# Minibinder variants against a periplasmic heavy metal sensor

The target was a periplasmic heavy metal sensor from Gammaproteobacteria.

Target sequence: MLYEKILIALASLSISSFAIANYEESFFSSEKLEKKISRMEHILDLNYDQKTNIKEIFDASTKEIKENFNELMIIKKKMMNLNPNNIDYDSEIKSLSLVLGKHISEQAIIHGSLRKLIFNELTEDQRELMNKRFDERDQRSIKRKLRKKVSNLNKNRDRKF

Starting binder sequence: LIERLNEIFDELEDDASDSGRDFLREMREKSKKELKKDGSPETVEFLATFARFGLQVWNILPF

Predicted starting complex, target first:
């Protein structure tokens, strides 16, 4: 029991190091951001000024997203490392949960602000194209989930033999 | 555990934008490497949490 908790703490420390180094690189790779902006330019027919402004909006918003995300993951790590046998456990979980909820809410606000700033750079025709791309993504998600359900049902039927 | 990780990433890809798929592909490979160093269920849950939050960022727009 005691050394199981020590092993869990050590695993959490290892994950923390991975999270800082690897996810920061993955989130903020300029290569991935440029690829995303190139897709937007091609699909929406962005002009040069729009492309430049959208890149600036992403750069500023990514800084906020990264900062708030790092705080969020620090709080998650603290909660994972709390000992349930500690007399203070319930009060510490409540305290950390409030801070976690604040950061989750801040992420949602940053995401909404980013979407609004991008929409403001677009013409009405470009906004309609963007909304169509949202619908296409949702339809693909629905079709894939349905295909998985059908595959699982057929698998269950075959086992009834 | 790698099977559980693959199941989580497969589910996340269903909802991913094009950029989200690129992100998930990279994160899946990094996550597999981390599991080989520390193969615990807690590691899988932490990596899945990271991937879910990262996907939300890449999914803000449908590109």
């Amino acid at each position: 029991m005691l050394y199981e908790k020590i092993l869990i703490a050590l695993a959490s420390l290892s994950i923390s190091s991975f999270a800082i180094a690897n996810y920061e690189e993955s989130f903020f790779s300029s290569e991935k951001l440029e690829k995303k902006i190139s897709r937007m330019e091609h699909i929406l027919d962005l002009n040069y000024d729009q492309k430049t402004n959208i890149k600036e909006i992403f750069d500023a918003s990514t800084k906020e997203i990264k900062e708030n995300f790092n705080e969020l993951m620090i709080i998650k790590k603290k909660m994972m490392n709390l000992n349930p046998n500690n007399i203070d456990y319930d009060s510490e979980i409540k305290s950390l949960s409030l801070v976690l909820g604040k950061h989750i809410s801040e992420q949602a606000i940053i995401h909404g602000s980013l979407r609004k700033l991008i929409f403001n750079e677009l013409t009405e025709d470009q906004r309609e194209l963007m909304n169509k791309r949202f619908d296409e993504r949702d339809q693909r998600s629905i079709k894939r989930k349905l295909r998985k359900k059908v595959s699982n049902l057929n698998k269950n039927r075959d086992r009834k033999f | 555990l790698i099977e559980r990780l693959n199941e989580i990433f497969d589910e996340l890809e269903d909802d991913a934008s094009d950029s989200g798929r690129d992100f998930l592909r990279e994160m899946r490979e990094k996550s597999k490497k981390e599991l080989k160093k520390d193969g615990s269920p807690e590691t899988v849950e932490f990596l899945a949490t990271f991937a879910r939050f990262g996907l939300q960022v890449w999914n803000i727009l449908p590109f």

All structures and binding outcomes described here were predicted by computer, not measured.

## 1. F53H

In the starting design, the initial baseline, binder Phe53 in helix 3 rested against target Phe69 and Leu72. Given F53H, the variant was expected to bind about as well as the baseline, which was retained. His53 kept the Phe69 contact but lost Leu72, suggesting that a smaller, more polar ring sufficed here.

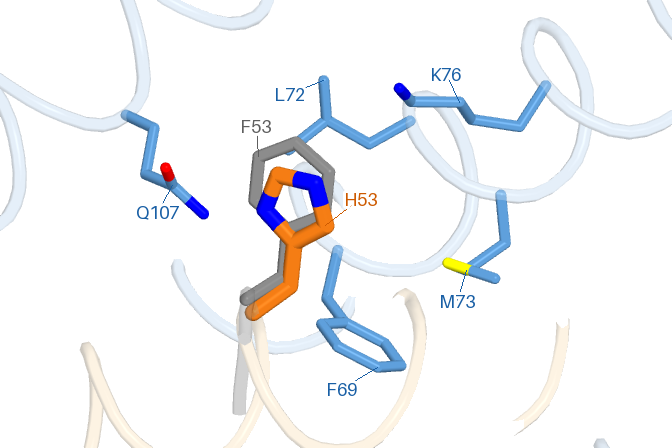
F53H with target Phe69, Leu72 and Gln107; close-ups show old side chains in gray, new ones in orange and target residues in blue. The close-ups each come from a single predicted structure, whose polar contacts are dashed; the description keeps to bonds found in a majority of the models.

## 2. F23N

Binder Phe23, in helix 2, lay against target Ser26. The F23N variant's predicted engagement with the target intensified, and it became the baseline. Asn23 hydrogen-bonded to the target's Ser26 backbone and Lys32, and also touched its Phe27. The amide probably suited these polar groups better than a phenyl ring, which cannot form conventional hydrogen bonds.

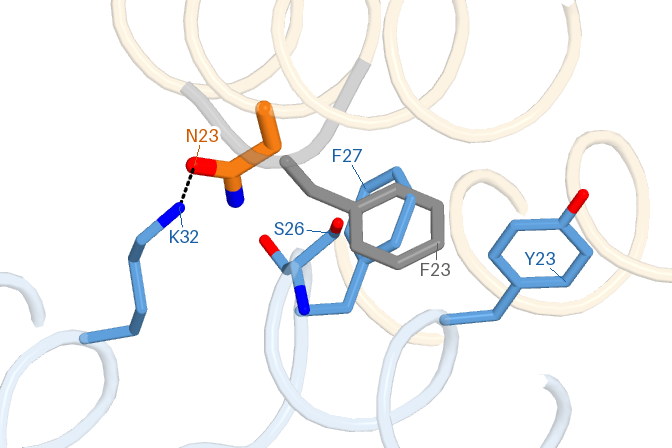
F23N with target Tyr23, Ser26, Phe27 and Lys32.

## 3. L55Y and F63W

Binder Leu55, in helix 3, grazed target Phe27. The binder's C-terminal Phe63 sat among target Met40, Ile43, Leu44 and Met130, with a backbone hydrogen bond to Lys36. With L55Y and F63W, the complex was predicted to be less stable, and both were discarded. Tyr55 remained peripheral, while Trp63 reached target Arg39 and Arg133 but lost Met130 and the hydrogen bond. The larger indole may have fitted poorly, although neither mutation was tested alone.

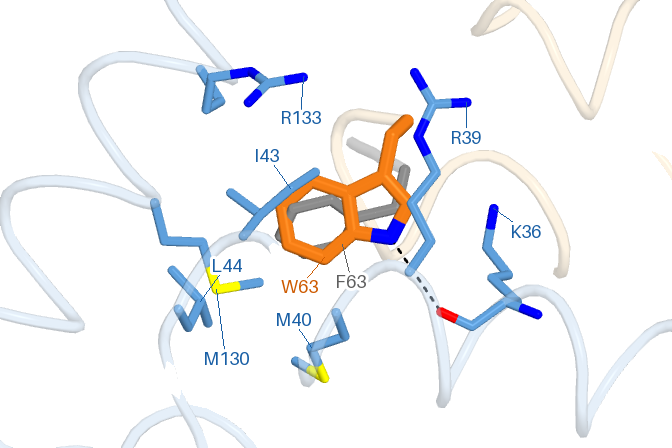
F63W with target Arg39, Met40, Ile43, Leu44, Met130 and Arg133.

## 4. E11A and D15S

In binder helix 1, Glu11 only brushed target Lys148, whereas Asp15 formed a hydrogen bond with target Ser141 and a salt bridge with Lys145. With E11A and D15S, the target was expected to be held more weakly, so the baseline stood. Ala11 made no persistent contact, and Ser15 retained only a marginal one with target Ser141. Removing two negative charges beside this basic target helix plausibly reduced electrostatic attraction.

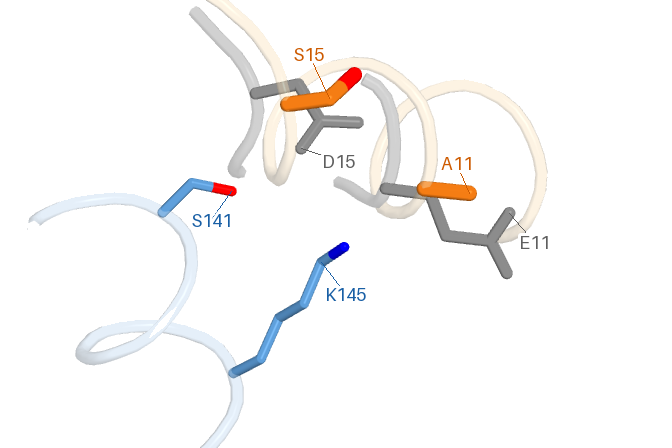
D15S and E11A with target Ser141 and Lys145.

## 5. L24E and F46L

Binder Leu24, in helix 2, contacted target Phe27, and binder Phe46, in helix 3, spanned target Ile15, Met73, Lys77 and Met80. In the computational screen, L24E with F46L was predicted to weaken binding, and the pair was dropped. Glu24 had no lasting target contact, and Leu46 kept only Met73. Either loss of nonpolar packing could have contributed.

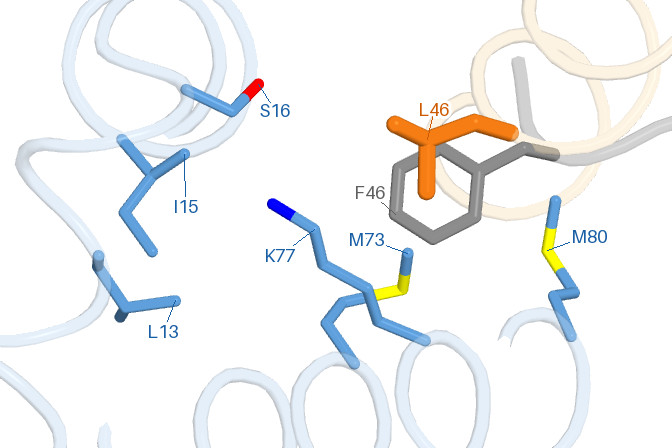
F46L with target Ile15, Met73, Lys77 and Met80.

## 6. A16E and F46M

Binder Ala16, in the loop after helix 1, lay at the fringe of target Arg137, while binder Phe46 covered target Ile15, Met73, Lys77 and Met80. Given A16E and F46M, the variant was expected to surpass the baseline in binding, and it replaced that design. Glu16 merely skimmed target Arg144, and Met46 shifted to target Ser16 and Ala19. Elsewhere, binder Leu55 and Leu61 gained contacts with target Phe27 and Ile118, respectively. Flexible methionine may have let helix 3 settle differently, but its contribution could not be separated from that of Glu16.

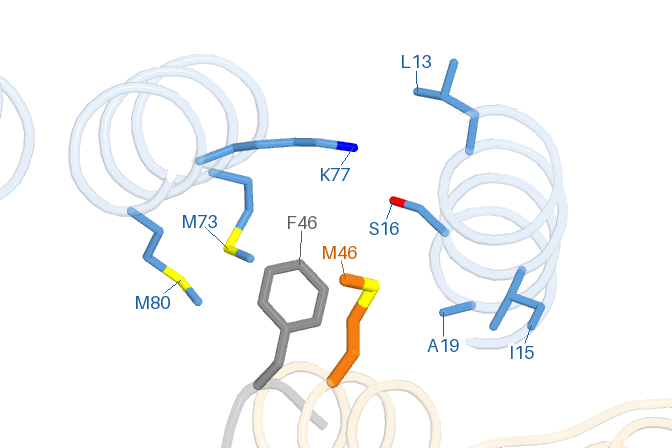
F46M with target Ile15, Ser16, Ala19, Met73, Lys77 and Met80.

## 7. D38I and F63W

Binder Asp38, in the loop before helix 3, had no persistent target partner. Binder Phe63 was surrounded by target Arg39, Met40, Ile43, Leu44, Met130 and Arg133, and its backbone bonded to Lys36. Predicted engagement fell sharply with D38I and F63W, and neither was kept. The variant could not be placed reliably on the target. Both variants carrying Trp63 had now lost ground, consistent with crowding, though each included another mutation.

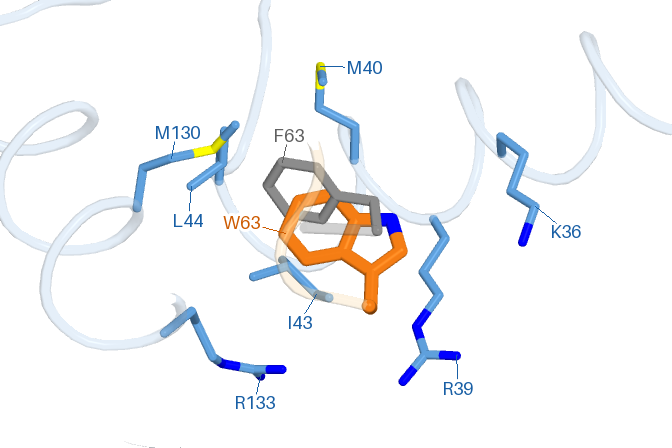
F63W with target Met40, Ile43, Leu44 and Met130.

## 8. E42T

Binder Glu42, early in helix 3, made no consistent contact with the target. With E42T, the complex was predicted to be less stable, and glutamate was retained. Thr42 picked up a contact with target Ser12, which did not explain the decline. Glutamate may instead have helped the binder's own fold, since its charge suits the start of a helix.

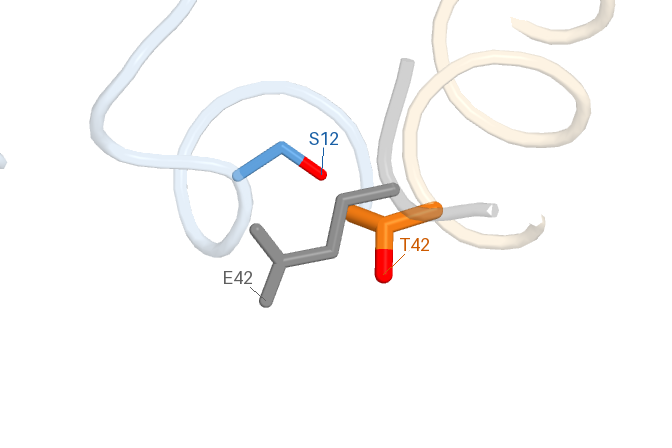
E42T with target Ser12.

## 9. D15G and L61F

Binder Asp15 made a backbone hydrogen bond with target Arg144. Leu61, in the binder's tail, nestled against target Met40, Phe58, Ile118 and Met130, with a backbone bond to Lys36. With D15G and L61F, the target was expected to be held far more weakly, and the variant was rejected. Gly15 drew back to glancing contacts, while Phe61 kept the same neighbors without the hydrogen bond. Lost charge, a looser helix end or excess bulk in the pocket could each have been responsible.

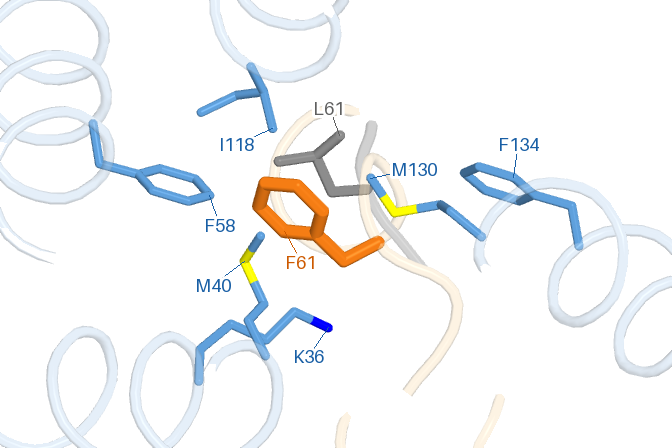
L61F with target Lys36, Met40, Phe58, Ile118 and Met130.

## 10. L55F and I60N

In binder helix 3, Leu55 contacted target Phe27, and Ile60 lay against target His111, Leu114 and Arg115. The screen predicted that L55F with I60N would greatly weaken binding, leaving the baseline in place. No dependable bound arrangement emerged. An amide would be a poor substitute for isoleucine against target Leu114, but the added bulk at binder position 55 may also have mattered.

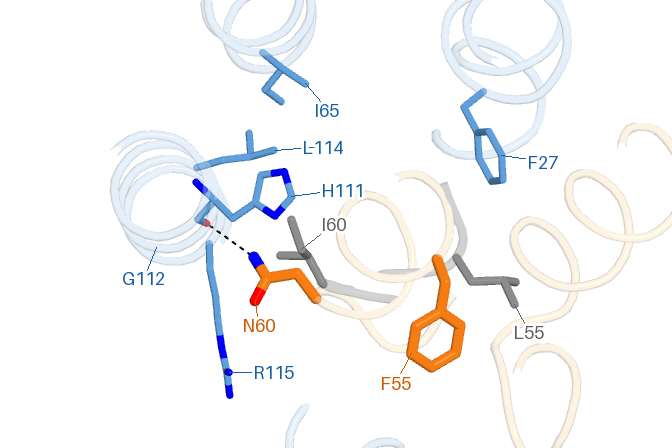
I60N and L55F with target Phe27, His111, Leu114 and Arg115.

## 11. M27F

Binder Met27, in helix 2, touched target Tyr23 and Ser26 and made a backbone hydrogen bond with Asn22. Given M27F, the variant was expected to roughly equal the baseline in binding, and methionine stayed. The new ring contacted target Asn22, Tyr23, Ser26 and Phe27, and the backbone bond moved to Ser26. Binder Leu24, Ser31 and Glu34 each lost an interaction, possibly offsetting the broader packing.

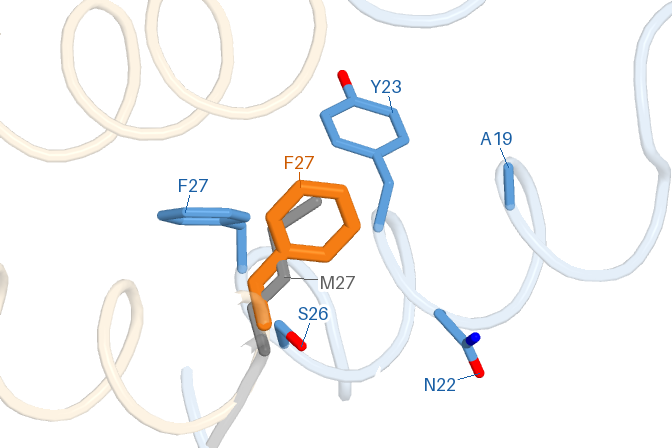
M27F with target Asn22, Tyr23, Ser26 and Phe27.

## 12. G54A and V57I

In binder helix 3, Gly54 made slight contact with target Tyr23 and Phe27, and Val57 packed against target Phe28 and Ile65. The G54A/V57I variant's modelled engagement faded markedly, and it was set aside. Ala54 pressed on target Phe27 and Ile57 kept valine's partners, but binder Met27 and Ser31 lost their hydrogen bonds to target Asn22. Two extra carbons on a closely fitted face may have displaced the binder.

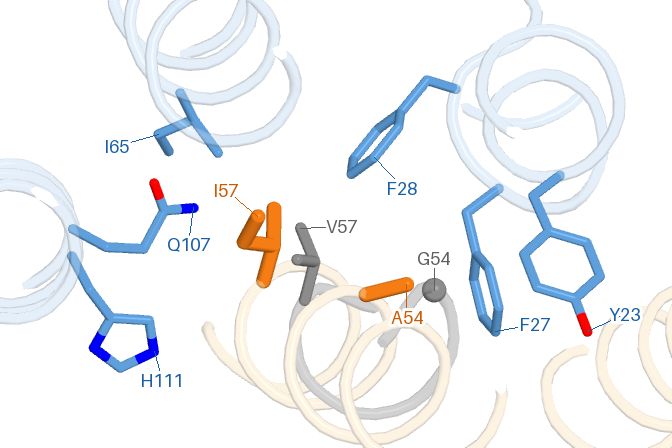
V57I and G54A with target Tyr23, Phe27, Phe28 and Ile65.

## 13. P62V

Pro62, in the binder's tail, packed against target Met130, Arg133 and Phe134 and formed a backbone hydrogen bond with Arg133. With P62V, the complex was predicted to be much less stable, so proline was kept. The variant's position on the target became uncertain. Because valine is also small and nonpolar, the loss probably reflected proline's ring, which restrains the backbone and may have oriented the flanking Leu61 and Phe63.

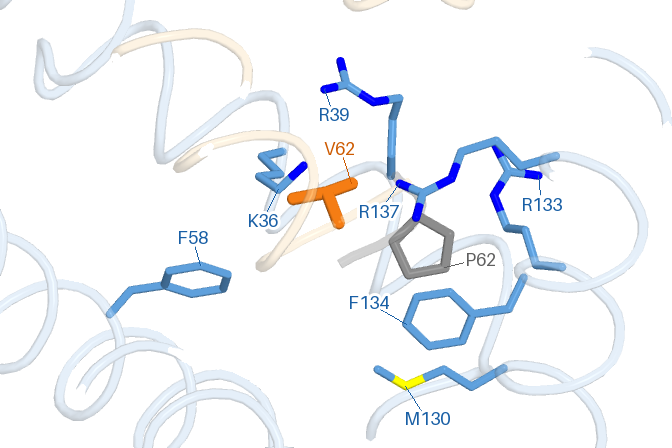
P62V, laid onto the earlier design's pose, with target Met130, Arg133 and Phe134.

## 14. N23Q and I60D

Binder Asn23 touched target Ser26 and Phe27 and hydrogen-bonded to Lys32, while binder Ile60 contacted target His111, Leu114 and Arg115. With N23Q and I60D, the predicted hold on the target was far weaker, and neither was adopted. Gln23 lost target Lys32. Asp60 hydrogen-bonded to target His111 and stayed beside Leu114, but left Arg115 despite their opposite charges. As with I60N, stripping water from a polar group was a plausible cost, although the longer Gln23 may have contributed.

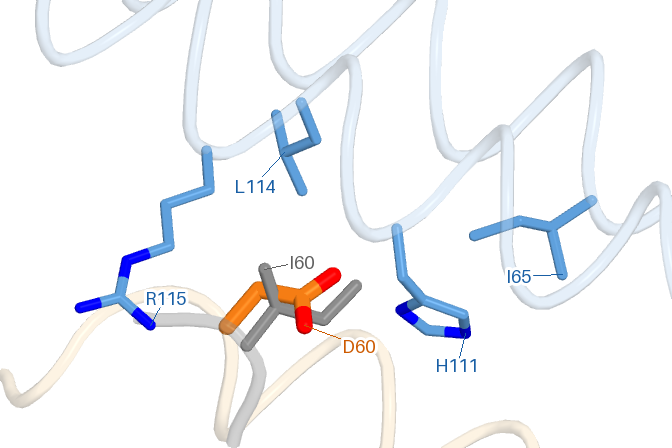
I60D with target His111, Leu114 and Arg115.

## 15. N59D

Binder Asn59, near the end of helix 3, made a backbone hydrogen bond with target Arg137. In the screen, N59D was predicted to weaken binding substantially, and it was discarded. Asp59 kept that bond and added a salt bridge to the same arginine, yet binder Asp15, Asn23 and Leu24 lost contacts elsewhere. The local chemistry did not explain the result, but it showed that a new salt bridge need not improve the whole interface.

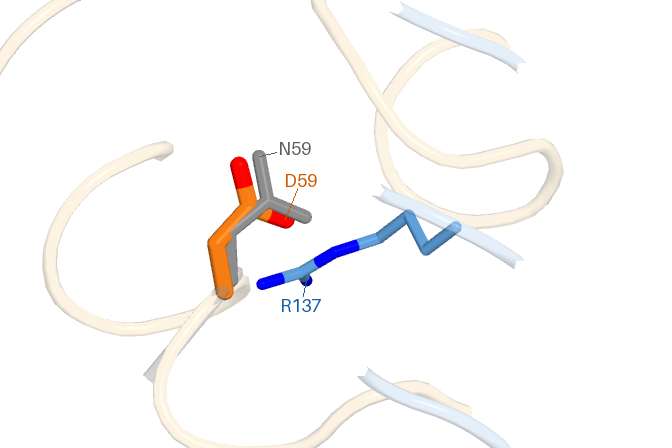
N59D with target Arg137.

## 16. K30R and I60V

Binder Lys30, in helix 2, touched target Asn22 and formed a salt bridge with Glu25, while binder Ile60 sat against target His111, Leu114 and Arg115. Given K30R and I60V, the variant was expected to bind about as well as the baseline, which remained unchanged. Arg30 exchanged the salt bridge for a hydrogen bond to target Ser26, and Val60 preserved isoleucine's contacts. Together with the Asn60 and Asp60 variants, this suggested that nonpolar character mattered more here than exact size.

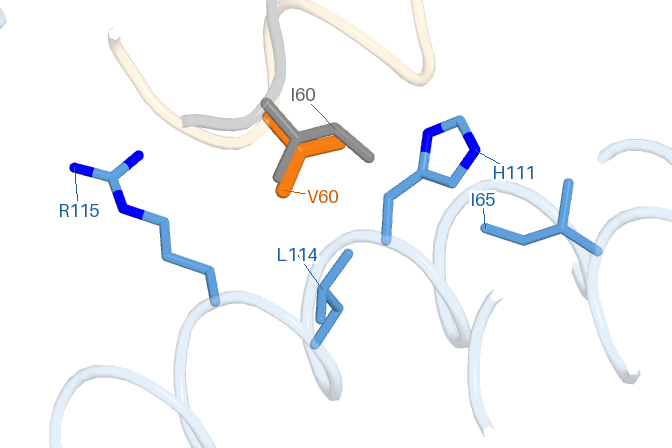
I60V with target His111, Leu114 and Arg115.

## 17. S31Y and E42F

Binder Ser31, in helix 2, hydrogen-bonded to target Asn22, whereas binder Glu42 had no steady partner. The S31Y/E42F variant's computed engagement dropped steeply, and it was not carried forward. No credible complex was obtained. Tyrosine may have been too large for serine's place, and removing Glu42 had already been unfavorable in E42T, so either mutation could have contributed.

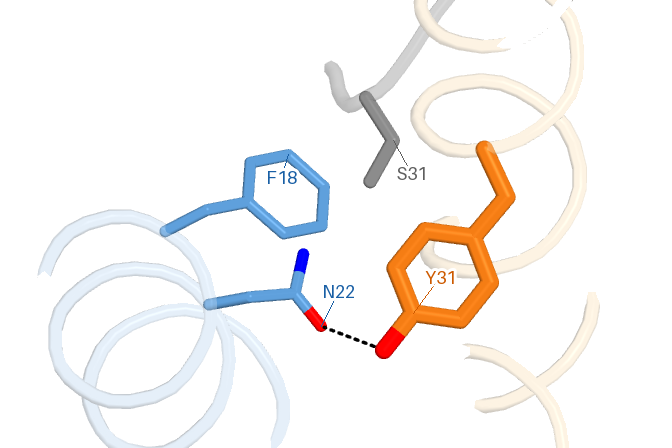
S31Y with target Phe18 and Asn22.

## 18. W58A

Binder Trp58, in helix 3, lay across target Phe27, Lys32 and Lys36, with a backbone hydrogen bond to Lys36. With W58A, the complex was predicted to be more stable, and this variant became the baseline. Ala58 kept only the backbone bond. Binder Met27 gained contact with target Phe27 and binder Leu61 with target Arg115, while binder Asn23 lost its Ser26 and Lys32 interactions. The indole, despite its contacts, may have hindered other residues from seating closely.

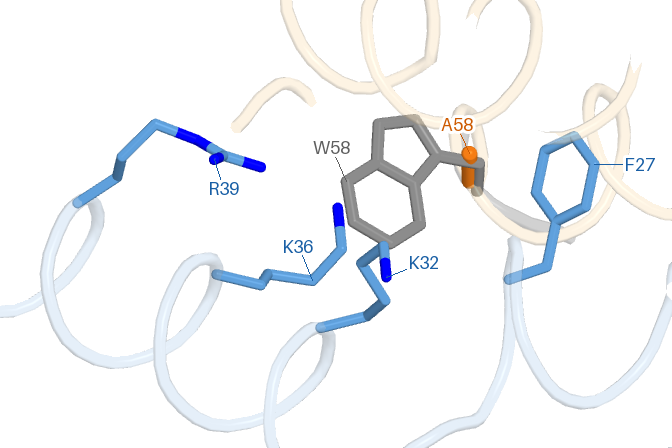
W58A with target Phe27, Lys32 and Lys36.

## 19. E16A and F53H

Binder Glu16 only grazed target Arg144, and binder Phe53 now packed against target Tyr23, Ile65, Phe69 and Gln107. With E16A and F53H, the target was expected to be held more tightly, and both were adopted. His53 kept Phe69 and hydrogen-bonded to target Tyr23 and Gln107. The restored Ala16 was peripheral, but nearby binder Asp14 and Asp15 formed salt bridges with target Lys148 and Lys145, respectively. F53H had been neutral in variant 1, where it lacked these hydrogen bonds, so its value may have depended on the intervening mutations. A contribution from E16A could not be excluded.

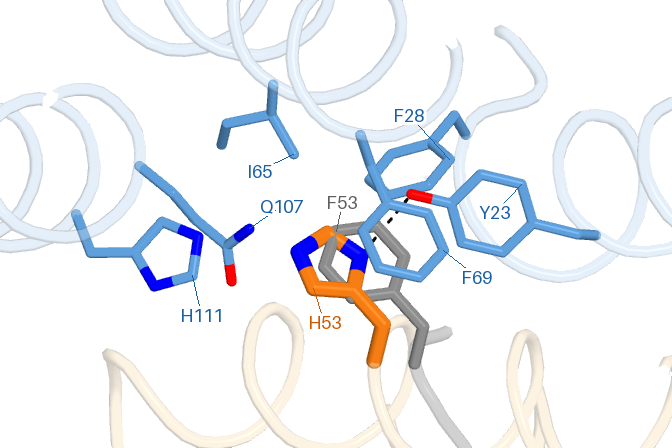
F53H with target Tyr23, Ile65, Phe69 and Gln107.

## Best design and the target's preferences

Variant 19 was the best overall, carrying F23N, F46M, F53H and W58A relative to the start. It was predicted to bind far better than the starting design, with a confidently modelled interface.

Best sequence: LIERLNEIFDELEDDASDSGRDNLREMREKSKKELKKDGSPETVEMLATFARHGLQVANILPF

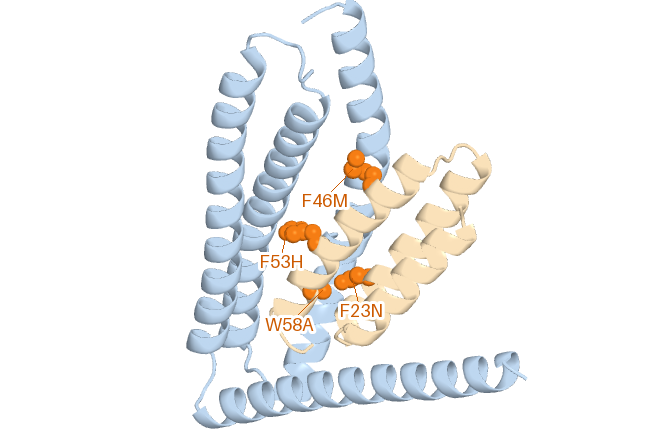
The whole final complex, with the target in pale blue, the binder in pale orange and side chains differing from the start as orange spheres.

The predictions favored a closely fitted, nonpolar binder C-terminus. This meant isoleucine or valine at position 60 against target His111, Leu114 and Arg115, followed by Leu61, Pro62 and Phe63 against the surface formed by target Met40, Ile43, Leu44, Phe58, Ile118, Met130 and Phe134. Along binder helix 3, they favored flexible Met46, small residues at 54, 57 and 58, and His53 within reach of target Tyr23 and Gln107. Binder Phe50, never varied, packed against target Tyr23, Phe69 and Met73.

Elsewhere, the favored binder placed Asn23 beside target Ser26, Ser31 beside target Asn22, and methionine at 27, where phenylalanine was also tolerated. Its Asp14, Asp15, Asp18, Asp22 and Glu26 paired with the target's lysines and arginines.

The clearest changes to avoid, each tested alone, were P62V, N59D and E42T. Paired mutations also argued, less directly, against polar residues at 60, removal of Asp15 and added bulk at 31, 54, 55, 57, 61 or 63. Overall, the predictions favored side chains that fitted their surroundings over those that simply added contacts.